Student: What surface does the binder cover on this MmcQ/YjbR family DNA-binding protein?

The target is MDARALNTAATSRAEELPGAERENPFGPEWDVYKVRGRVFLLVPLDGTGRITLKSHPDDAVALRETFADIVPGYHMNKKHWITLLPGDSLEEGLVTELVTESYLLVVEKLPRAQRPVDPDLFGRGPATDAAAPTA

The starting binder is QLPPGASEEDIEVNTQIVKLLLDELDYAVKRGDGAKAFDIFGEIVSLLQEKGVDVDALSPEQIESIRRKYTEFLGWDDEEFEDVFDDARRLRQ

Co-folded model of the target and the binder:
Amino acid sequence: MDARALNTAATSRAEELPGAERENPFGPEWDVYKVRGRVFLLVPLDGTGRITLKSHPDDAVALRETFADIVPGYHMNKKHWITLLPGDSLEEGLVTELVTESYLLVVEKLPRAQRPVDPDLFGRGPATDAAAPTA
Amino acid sequence: QLPPGASEEDIEVNTQIVKLLLDELDYAVKRGDGAKAFDIFGEIVSLLQEKGVDVDALSPEQIESIRRKYTEFLGWDDEEFEDVFDDARRLRQ
């Protein structure tokens, strides 16, 4: 995926996620997606396409070993964060899945009353069902 | 003893750099310069996780300043932050 396609796949998914809000706490060159004040996606607007998101530590290791375009998280704790790069090893479906998983990792750490979705049940929603019938 | 590839002198230099970066961080926060503050945090994390820093030479107030900024900008939990300092302590083993 090129840088534009990678950014579009990630931001399109993030904007669908319940309770997701876009902010610019680091200035105009970064879109930061949060749920209940917690970051789950950092999107640079400088054309580099470096998407940074949260992953479970075991998954982060496996993803970096499997995909040439997945590296340790830029500026972030490298046990919990990965960076997706433009290149030939990533497909839109994986990017969409990783954004959703980052969001759910953050949601499951929220107090139950603040969770916009049930993280054990999310993934059966209309967006997932709609994508499946159009394949 | 010293971590692989790092001298005692390198660790002392890196520790002084972290202290200077914390002063720059305080300035960036006071000015509302979020972009600069994010870059400074990224450099501090890189020094702690990868280069070798004497974390015992940092005051509790300096450590808390780093944590508070990450919480303010990112809303992350203490487990993620403590892993960075645990890595720095292991490099001194």

Tutor: It covers a largely hydrophobic patch formed by the target's F26, W30, V39, L42 and M76, the polar loop from H75 to H80, and basic residues including K54 and K109. The binder's F38, F73 and L74 meet the patch, while acidic side chains in and just before helix 4 face the lysines. Every structure and binding outcome here comes from computation, not experiment.

Student: Taking the best design so far as the reference, what's the predicted binding outcome of D77→E/D83→N/D87→W?

Tutor: A large reduction, with no reliable placement on the target. In the reference, D77 and D87 form salt bridges with the target's K109 and K79, and D83 hydrogen-bonds to its H80. Removing negative charge beside K79 is a plausible cause, though the substitutions aren't separated.

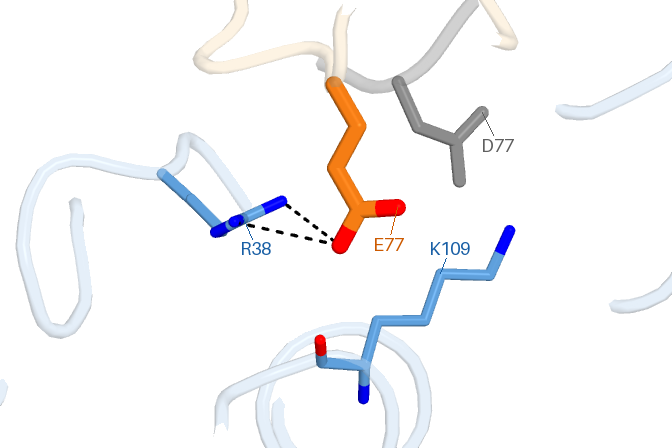
D77→E near the target's R38 and K109, with the old side chain gray, the new one orange and target residues blue. The close-ups each come from a single predicted structure, whose polar contacts are dashed; the discussion ignores those that don't recur across predictions.

Student: Does L20→E/F41→M sacrifice binding strength?

Tutor: No, predicted strength improves, and this mutant becomes the reference. In helix 2, F41 has no lasting target contact, whereas M41 rests against the target's F26. Flexible methionine may reach that ring more easily. Position 20, in helix 1, stays off the interface, but an indirect contribution remains possible.

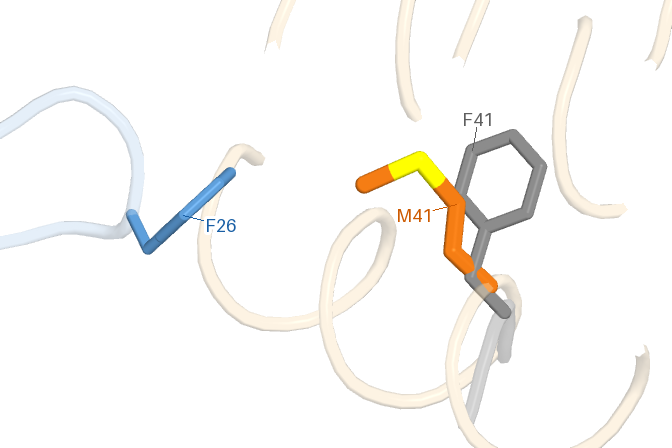
F41→M beside the target's F26.

Student: What is the expected affinity change for Q49→L/E50→Y/G75→R?

Tutor: A large decrease, and the binding arrangement becomes uncertain. The reference's Q49, in helix 2, hydrogen-bonds to the target's N77 and K78 backbone, which a leucine side chain cannot do. E50 only grazes the target's K78, and the backbone of loop residue G75 bonds to its R38. Trading an acid away and adding arginine probably suits this basic surface poorly too.

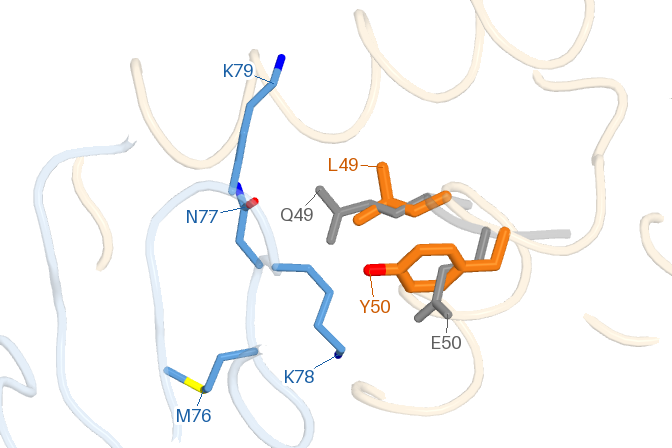
Q49→L/E50→Y laid onto the reference's pose, near the target's M76, N77, K78 and K79.

Student: Does E72→R/E80→I render the binder less effective?

Tutor: Yes, less effective in the prediction. E80, in helix 4, forms a salt bridge with the target's K54 and a hydrogen bond with its W81. Isoleucine loses both, though it keeps a backbone hydrogen bond with the target's N77. The binder's G75 also lets go of the target's R38. Position 72 just brushes the target's K34 either way, so I suspect the missing carboxylate at 80.

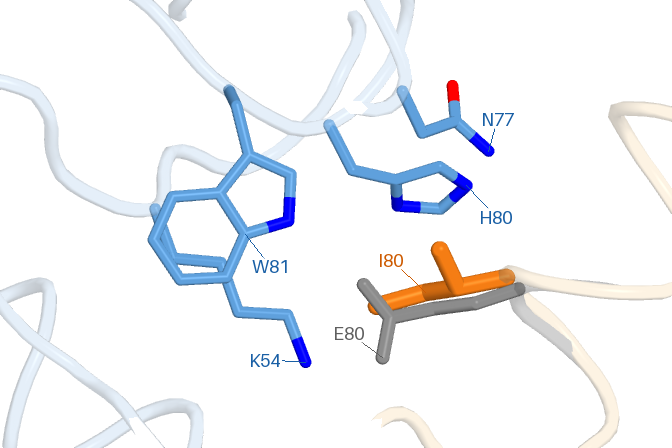
E80→I among the target's K54, N77, H80 and W81.

Student: Would K69→R/R90→E outcompete the reference for the target?

Tutor: Plausibly not; the model has them evenly matched, so the reference stays. R90, in helix 4, lies near the like-charged K79 of the target. Glutamate removes that pairing but makes no stable contact of its own. Position 69, in helix 3, has no steady partner before or after.

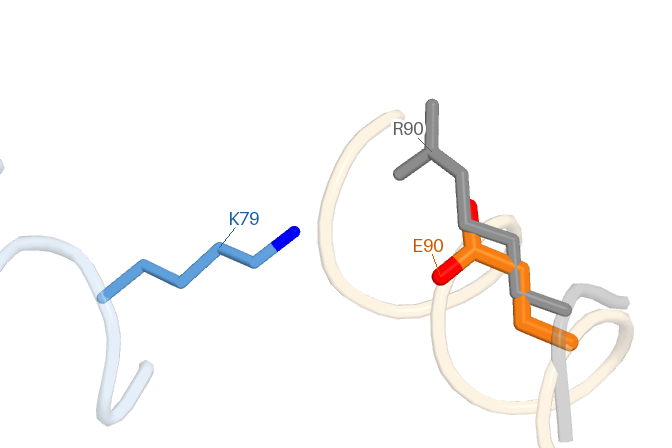
R90→E near the target's K79.

Student: What's the predicted outcome of A35→L/F38→I/D77→L?

Tutor: A large reduction, with no trustworthy complex. In helix 2, the reference's F38 nestles among the target's F26, W30, L42 and H75, while A35 skims its F26 and G27. Beta-branched isoleucine may fit badly, and leucine at 35 may crowd the edge. Leucine at 77 also removes a charge near the target's R38 and K109.

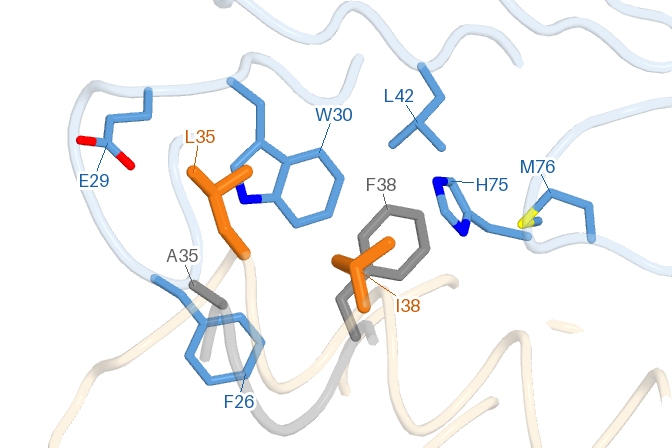
F38→I and A35→L by the target's F26, E29, W30, L42, H75 and M76.

Student: Does V45→P/F73→W sacrifice binding strength?

Tutor: Yes, predicted strength falls sharply, and no dependable pose emerges. V45 lightly touches the target's H75, M76 and N77, and F73, in helix 3, lies against its F26. Proline lacks the backbone NH a helix needs, so it could distort helix 2, although this mutant alone can't clear the tryptophan.

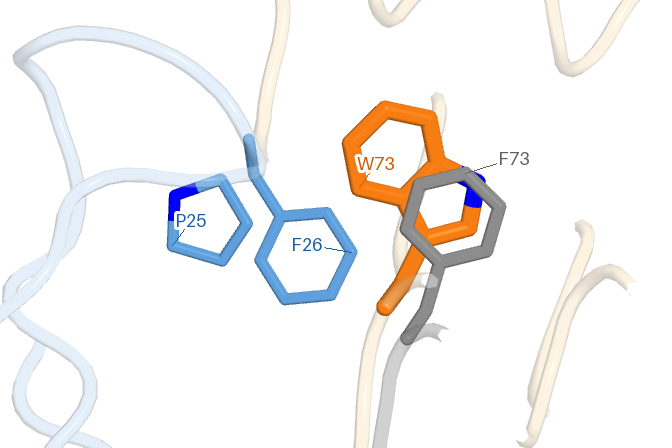
F73→W beside the target's P25 and F26.

Student: What is the expected affinity change for A35→V/D39→E/D77→S?

Tutor: A decrease. V35 gains a backbone hydrogen bond with the target's F26 and contact with its E29. But D39's hydrogen bond to the target's H75 dwindles to a graze with the longer glutamate, and the binder's E80 loses its bond to the target's W81. S77 keeps only a faint touch on the target's R38. The lost hydrogen bonds may outweigh the gains.

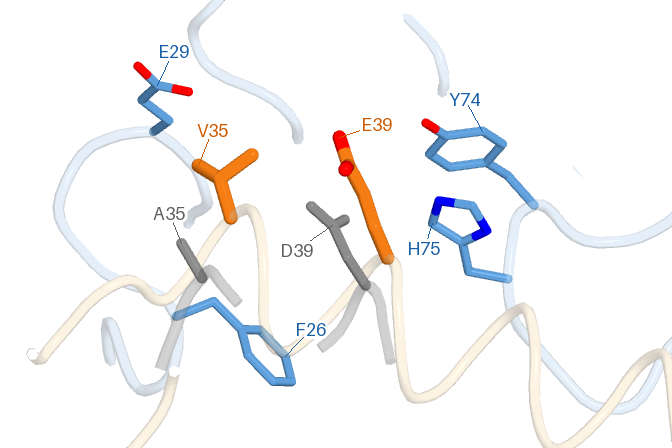
A35→V and D39→E near the target's F26, E29, Y74 and H75.

Student: Does Q49→Y/V84→Q make the binder less effective?

Tutor: Yes, it is modelled as less effective. Q49 and helix 4's V84 both contact the target's N77, and neither replacement holds a steady contact. The binder's W76 also leaves that asparagine, and E80 loses its salt bridge to the target's K54. Extra packing by the binder's F38 and F73 apparently can't make up for a looser grip on the loop.

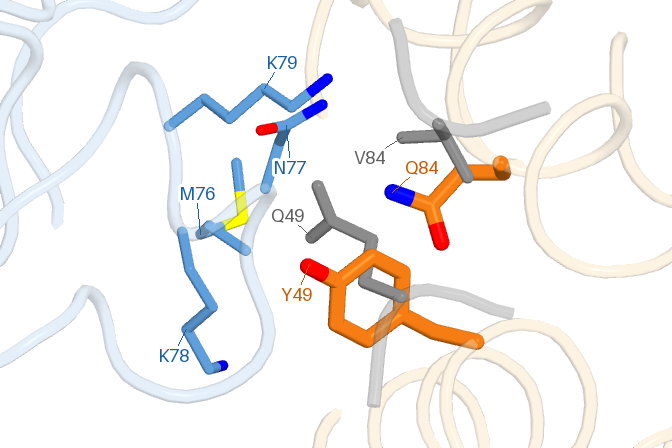
Q49→Y and V84→Q near the target's M76, N77, K78 and K79.

Student: Would L74→N/D83→K outcompete the reference?

Tutor: No, it is predicted to lose badly, without a credible docked position. L74, in helix 3, sits against the target's F26, V39 and M76, a greasy setting for asparagine. Lysine at 83 replaces the acid that bonds to the target's H80 and puts positive charge by its K79. Either could be responsible.

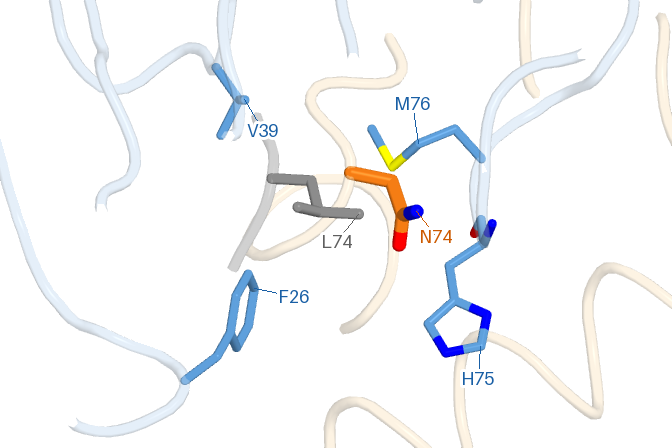
L74→N laid onto the reference's pose, with the target's F26, V39, H75 and M76.

Student: What's the computed binding outcome of F38→L/D77→S?

Tutor: No meaningful shift, so neither is kept. Leucine reaches the same target residues as F38, suggesting that the pocket doesn't require a ring. S77 gives up only a slight contact with the target's K109. Elsewhere, losses such as D39's bond to the target's H75 come with gains such as Y70's bond to that histidine's backbone.

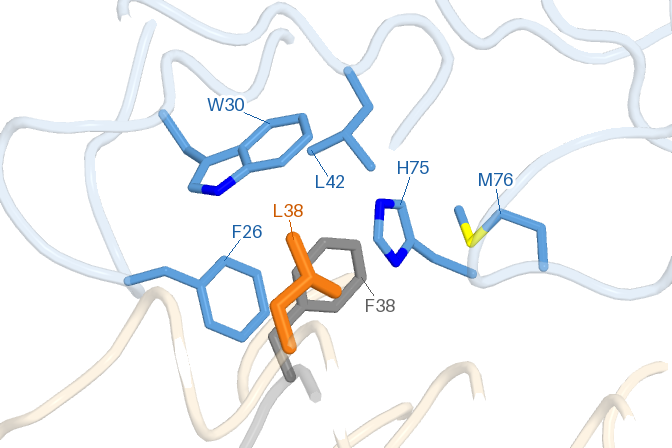
F38→L among the target's F26, W30, L42, H75 and M76.

Student: Does E50→L/F73→W/V84→L sacrifice binding strength?

Tutor: No, predicted strength improves, and all three enter the reference. L50 packs against the target's K78, presumably along its hydrocarbon stem, where glutamate hardly touched. The larger W73 spans the target's P25 as well as F26, though the backbone bond to its K34 goes. L84 contacts the target's N77 less than valine did. The credit can't be divided, but proline now looks the likelier culprit in V45→P/F73→W.

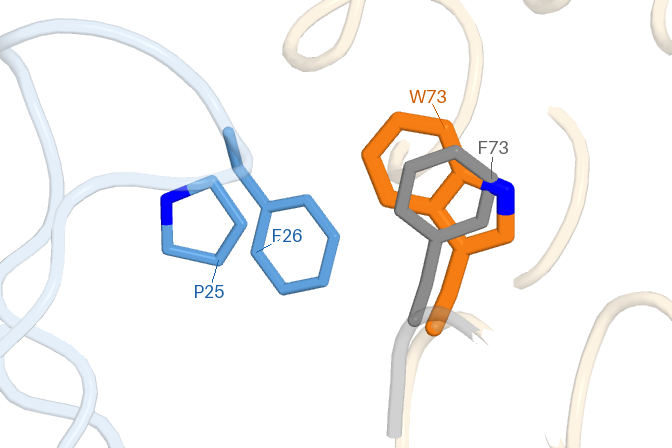
F73→W against the target's P25 and F26.

Student: What is the expected affinity change for G42→I/L74→A?

Tutor: A large decrease. Alanine still touches the target's F26 but loses its M76, and the backbone bond with its V39 passes to the binder's G75. I42, in helix 2, presses on the target's H75, while the binder's F38 and D39 lose their contacts with that histidine. Added bulk at 42 may displace them, just as the smaller side chain at 74 underfills the patch.

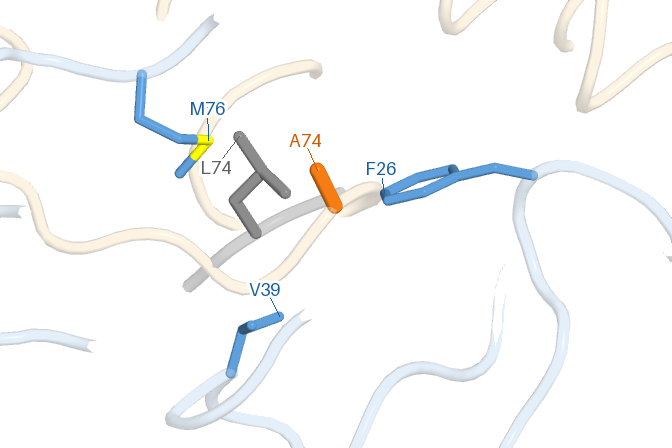
L74→A near the target's F26, V39 and M76.

Student: Does F38→L/Q49→Y/W76→H leave the binder less effective?

Tutor: Yes, far less effective by prediction, with no convincing placement. Leucine at 38 was tolerated in an earlier mutant, so suspicion falls on the others. Tyrosine replaces the glutamine that hydrogen-bonds to the target's N77 and K78, and histidine offers less surface than W76, the loop residue lying against the target's M76 and N77.

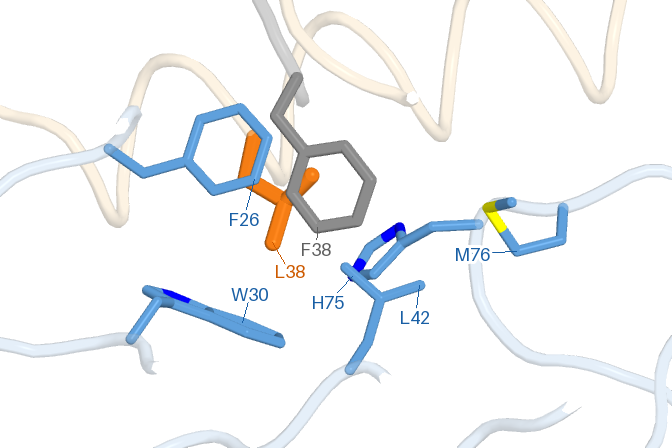
F38→L with the target's F26, W30, L42, H75 and M76.

Student: Would F38→Y/E80→D outcompete the reference?

Tutor: No, the model suggests it would lose. Both new side chains keep their predecessors' partners, so their own contacts don't explain it. Elsewhere, L74's backbone bond to the target's V39 and D77's salt bridge to its K109 disappear. An added hydroxyl or a shorter acid might shift the binder slightly.

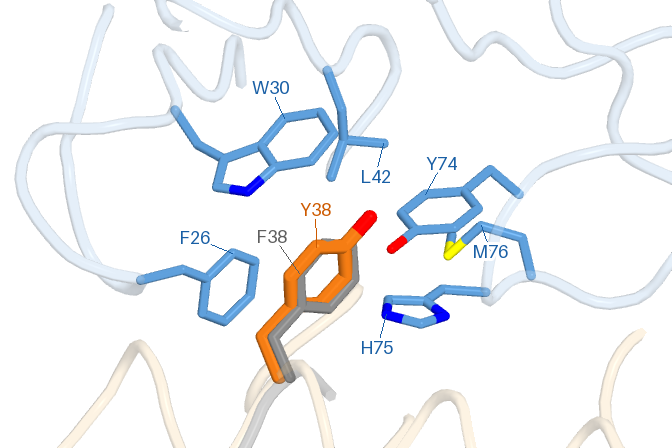
F38→Y among the target's F26, W30, L42, Y74, H75 and M76.

Student: What's the predicted outcome of A35→Y/L50→R?

Tutor: A large reduction. Y35 gains a backbone bond with the target's F26 and packing on its W30, and R50 still lies against its K78. However, that brings two positive charges together, and the binder's D77 loses its salt bridge to the target's K109. Repulsion or crowding at 35 may contribute, but the contacts hardly account for so large a drop.

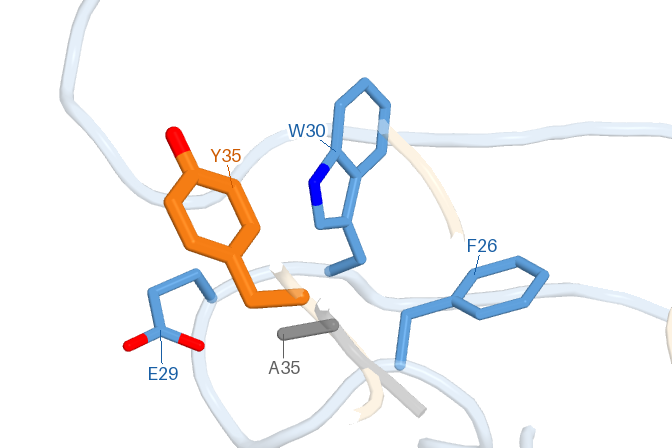
A35→Y near the target's F26, E29 and W30.

Student: Does V45→T/R92→A sacrifice binding strength?

Tutor: No, computed strength improves, making this the reference. T45 brushes the target's H75, M76 and N77 just as valine does, and position 92, in helix 4, stays off the interface. The binder's E80 gains packing on the target's N77, while L74 loses its backbone bond to the target's V39. A hydroxyl near the polar loop or less positive charge might help; the contacts give no clear reason.

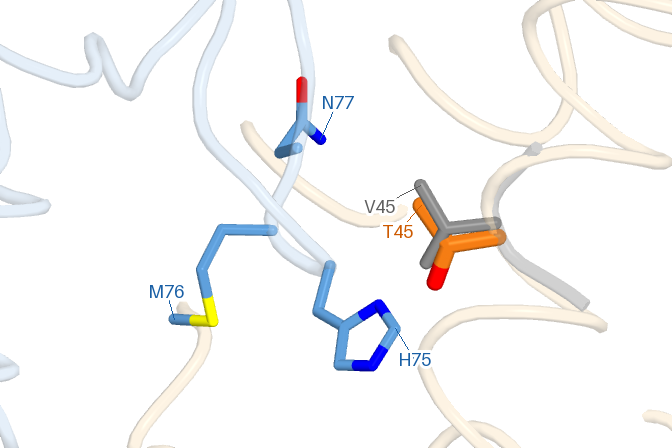
V45→T beside the target's H75, M76 and N77.

Student: What is the expected affinity change for D23→E/K51→H?

Tutor: None to speak of, so the reference stands. Neither position, in helices 1 and 2 respectively, has a steady target contact before or after.

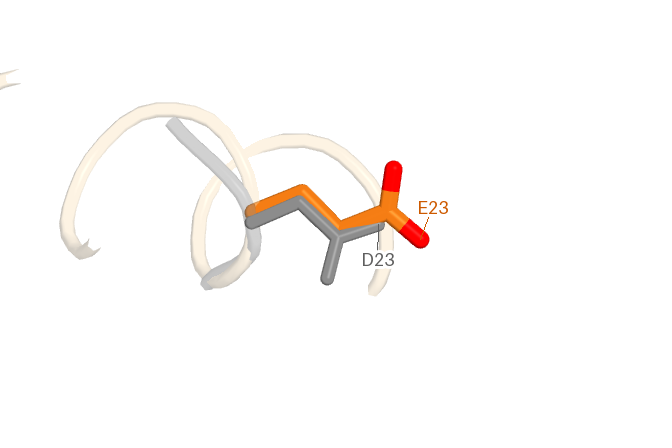
D23→E, with no target residue close enough to be drawn.

Student: Which design is best overall?

Tutor: The one carrying L20→E/F41→M/V45→T/E50→L/F73→W/V84→L/R92→A. Its interface is confidently modelled, and it is predicted to bind far better than the starting binder.

Its sequence is QLPPGASEEDIEVNTQIVKELLDELDYAVKRGDGAKAFDIMGEITSLLQLKGVDVDALSPEQIESIRRKYTEWLGWDDEEFEDLFDDARRLAQ

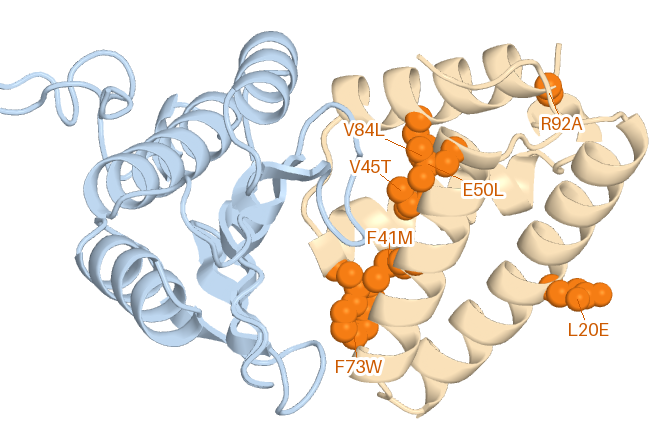
The whole final complex, with the target pale blue, the binder pale orange and side chains that differ from the start as orange spheres.

Student: So what does this target want from a binder?

Tutor: The predictions favor hydrophobic side chains over the target's F26 and M76: phenylalanine or possibly leucine at binder position 38, tryptophan at 73 and 76, and leucine at 74. Along the target's polar loop, they favor D39 facing H75, Q49 bonding to N77 and K78, and leucine at 50 against K78. Acids at binder positions 77, 79, 80, 83 and 87 complement the target's K54, K109, K79 and H80, with glutamate preferred at 80 and some latitude at 77.

Because the substitutions come in groups, the cautions are inferences. The predictions favor avoiding bulk at binder positions 35 and 42, proline in helix 2, a small or polar residue at 74, loss of the glutamine at 49, and new positive charge facing the target's lysines.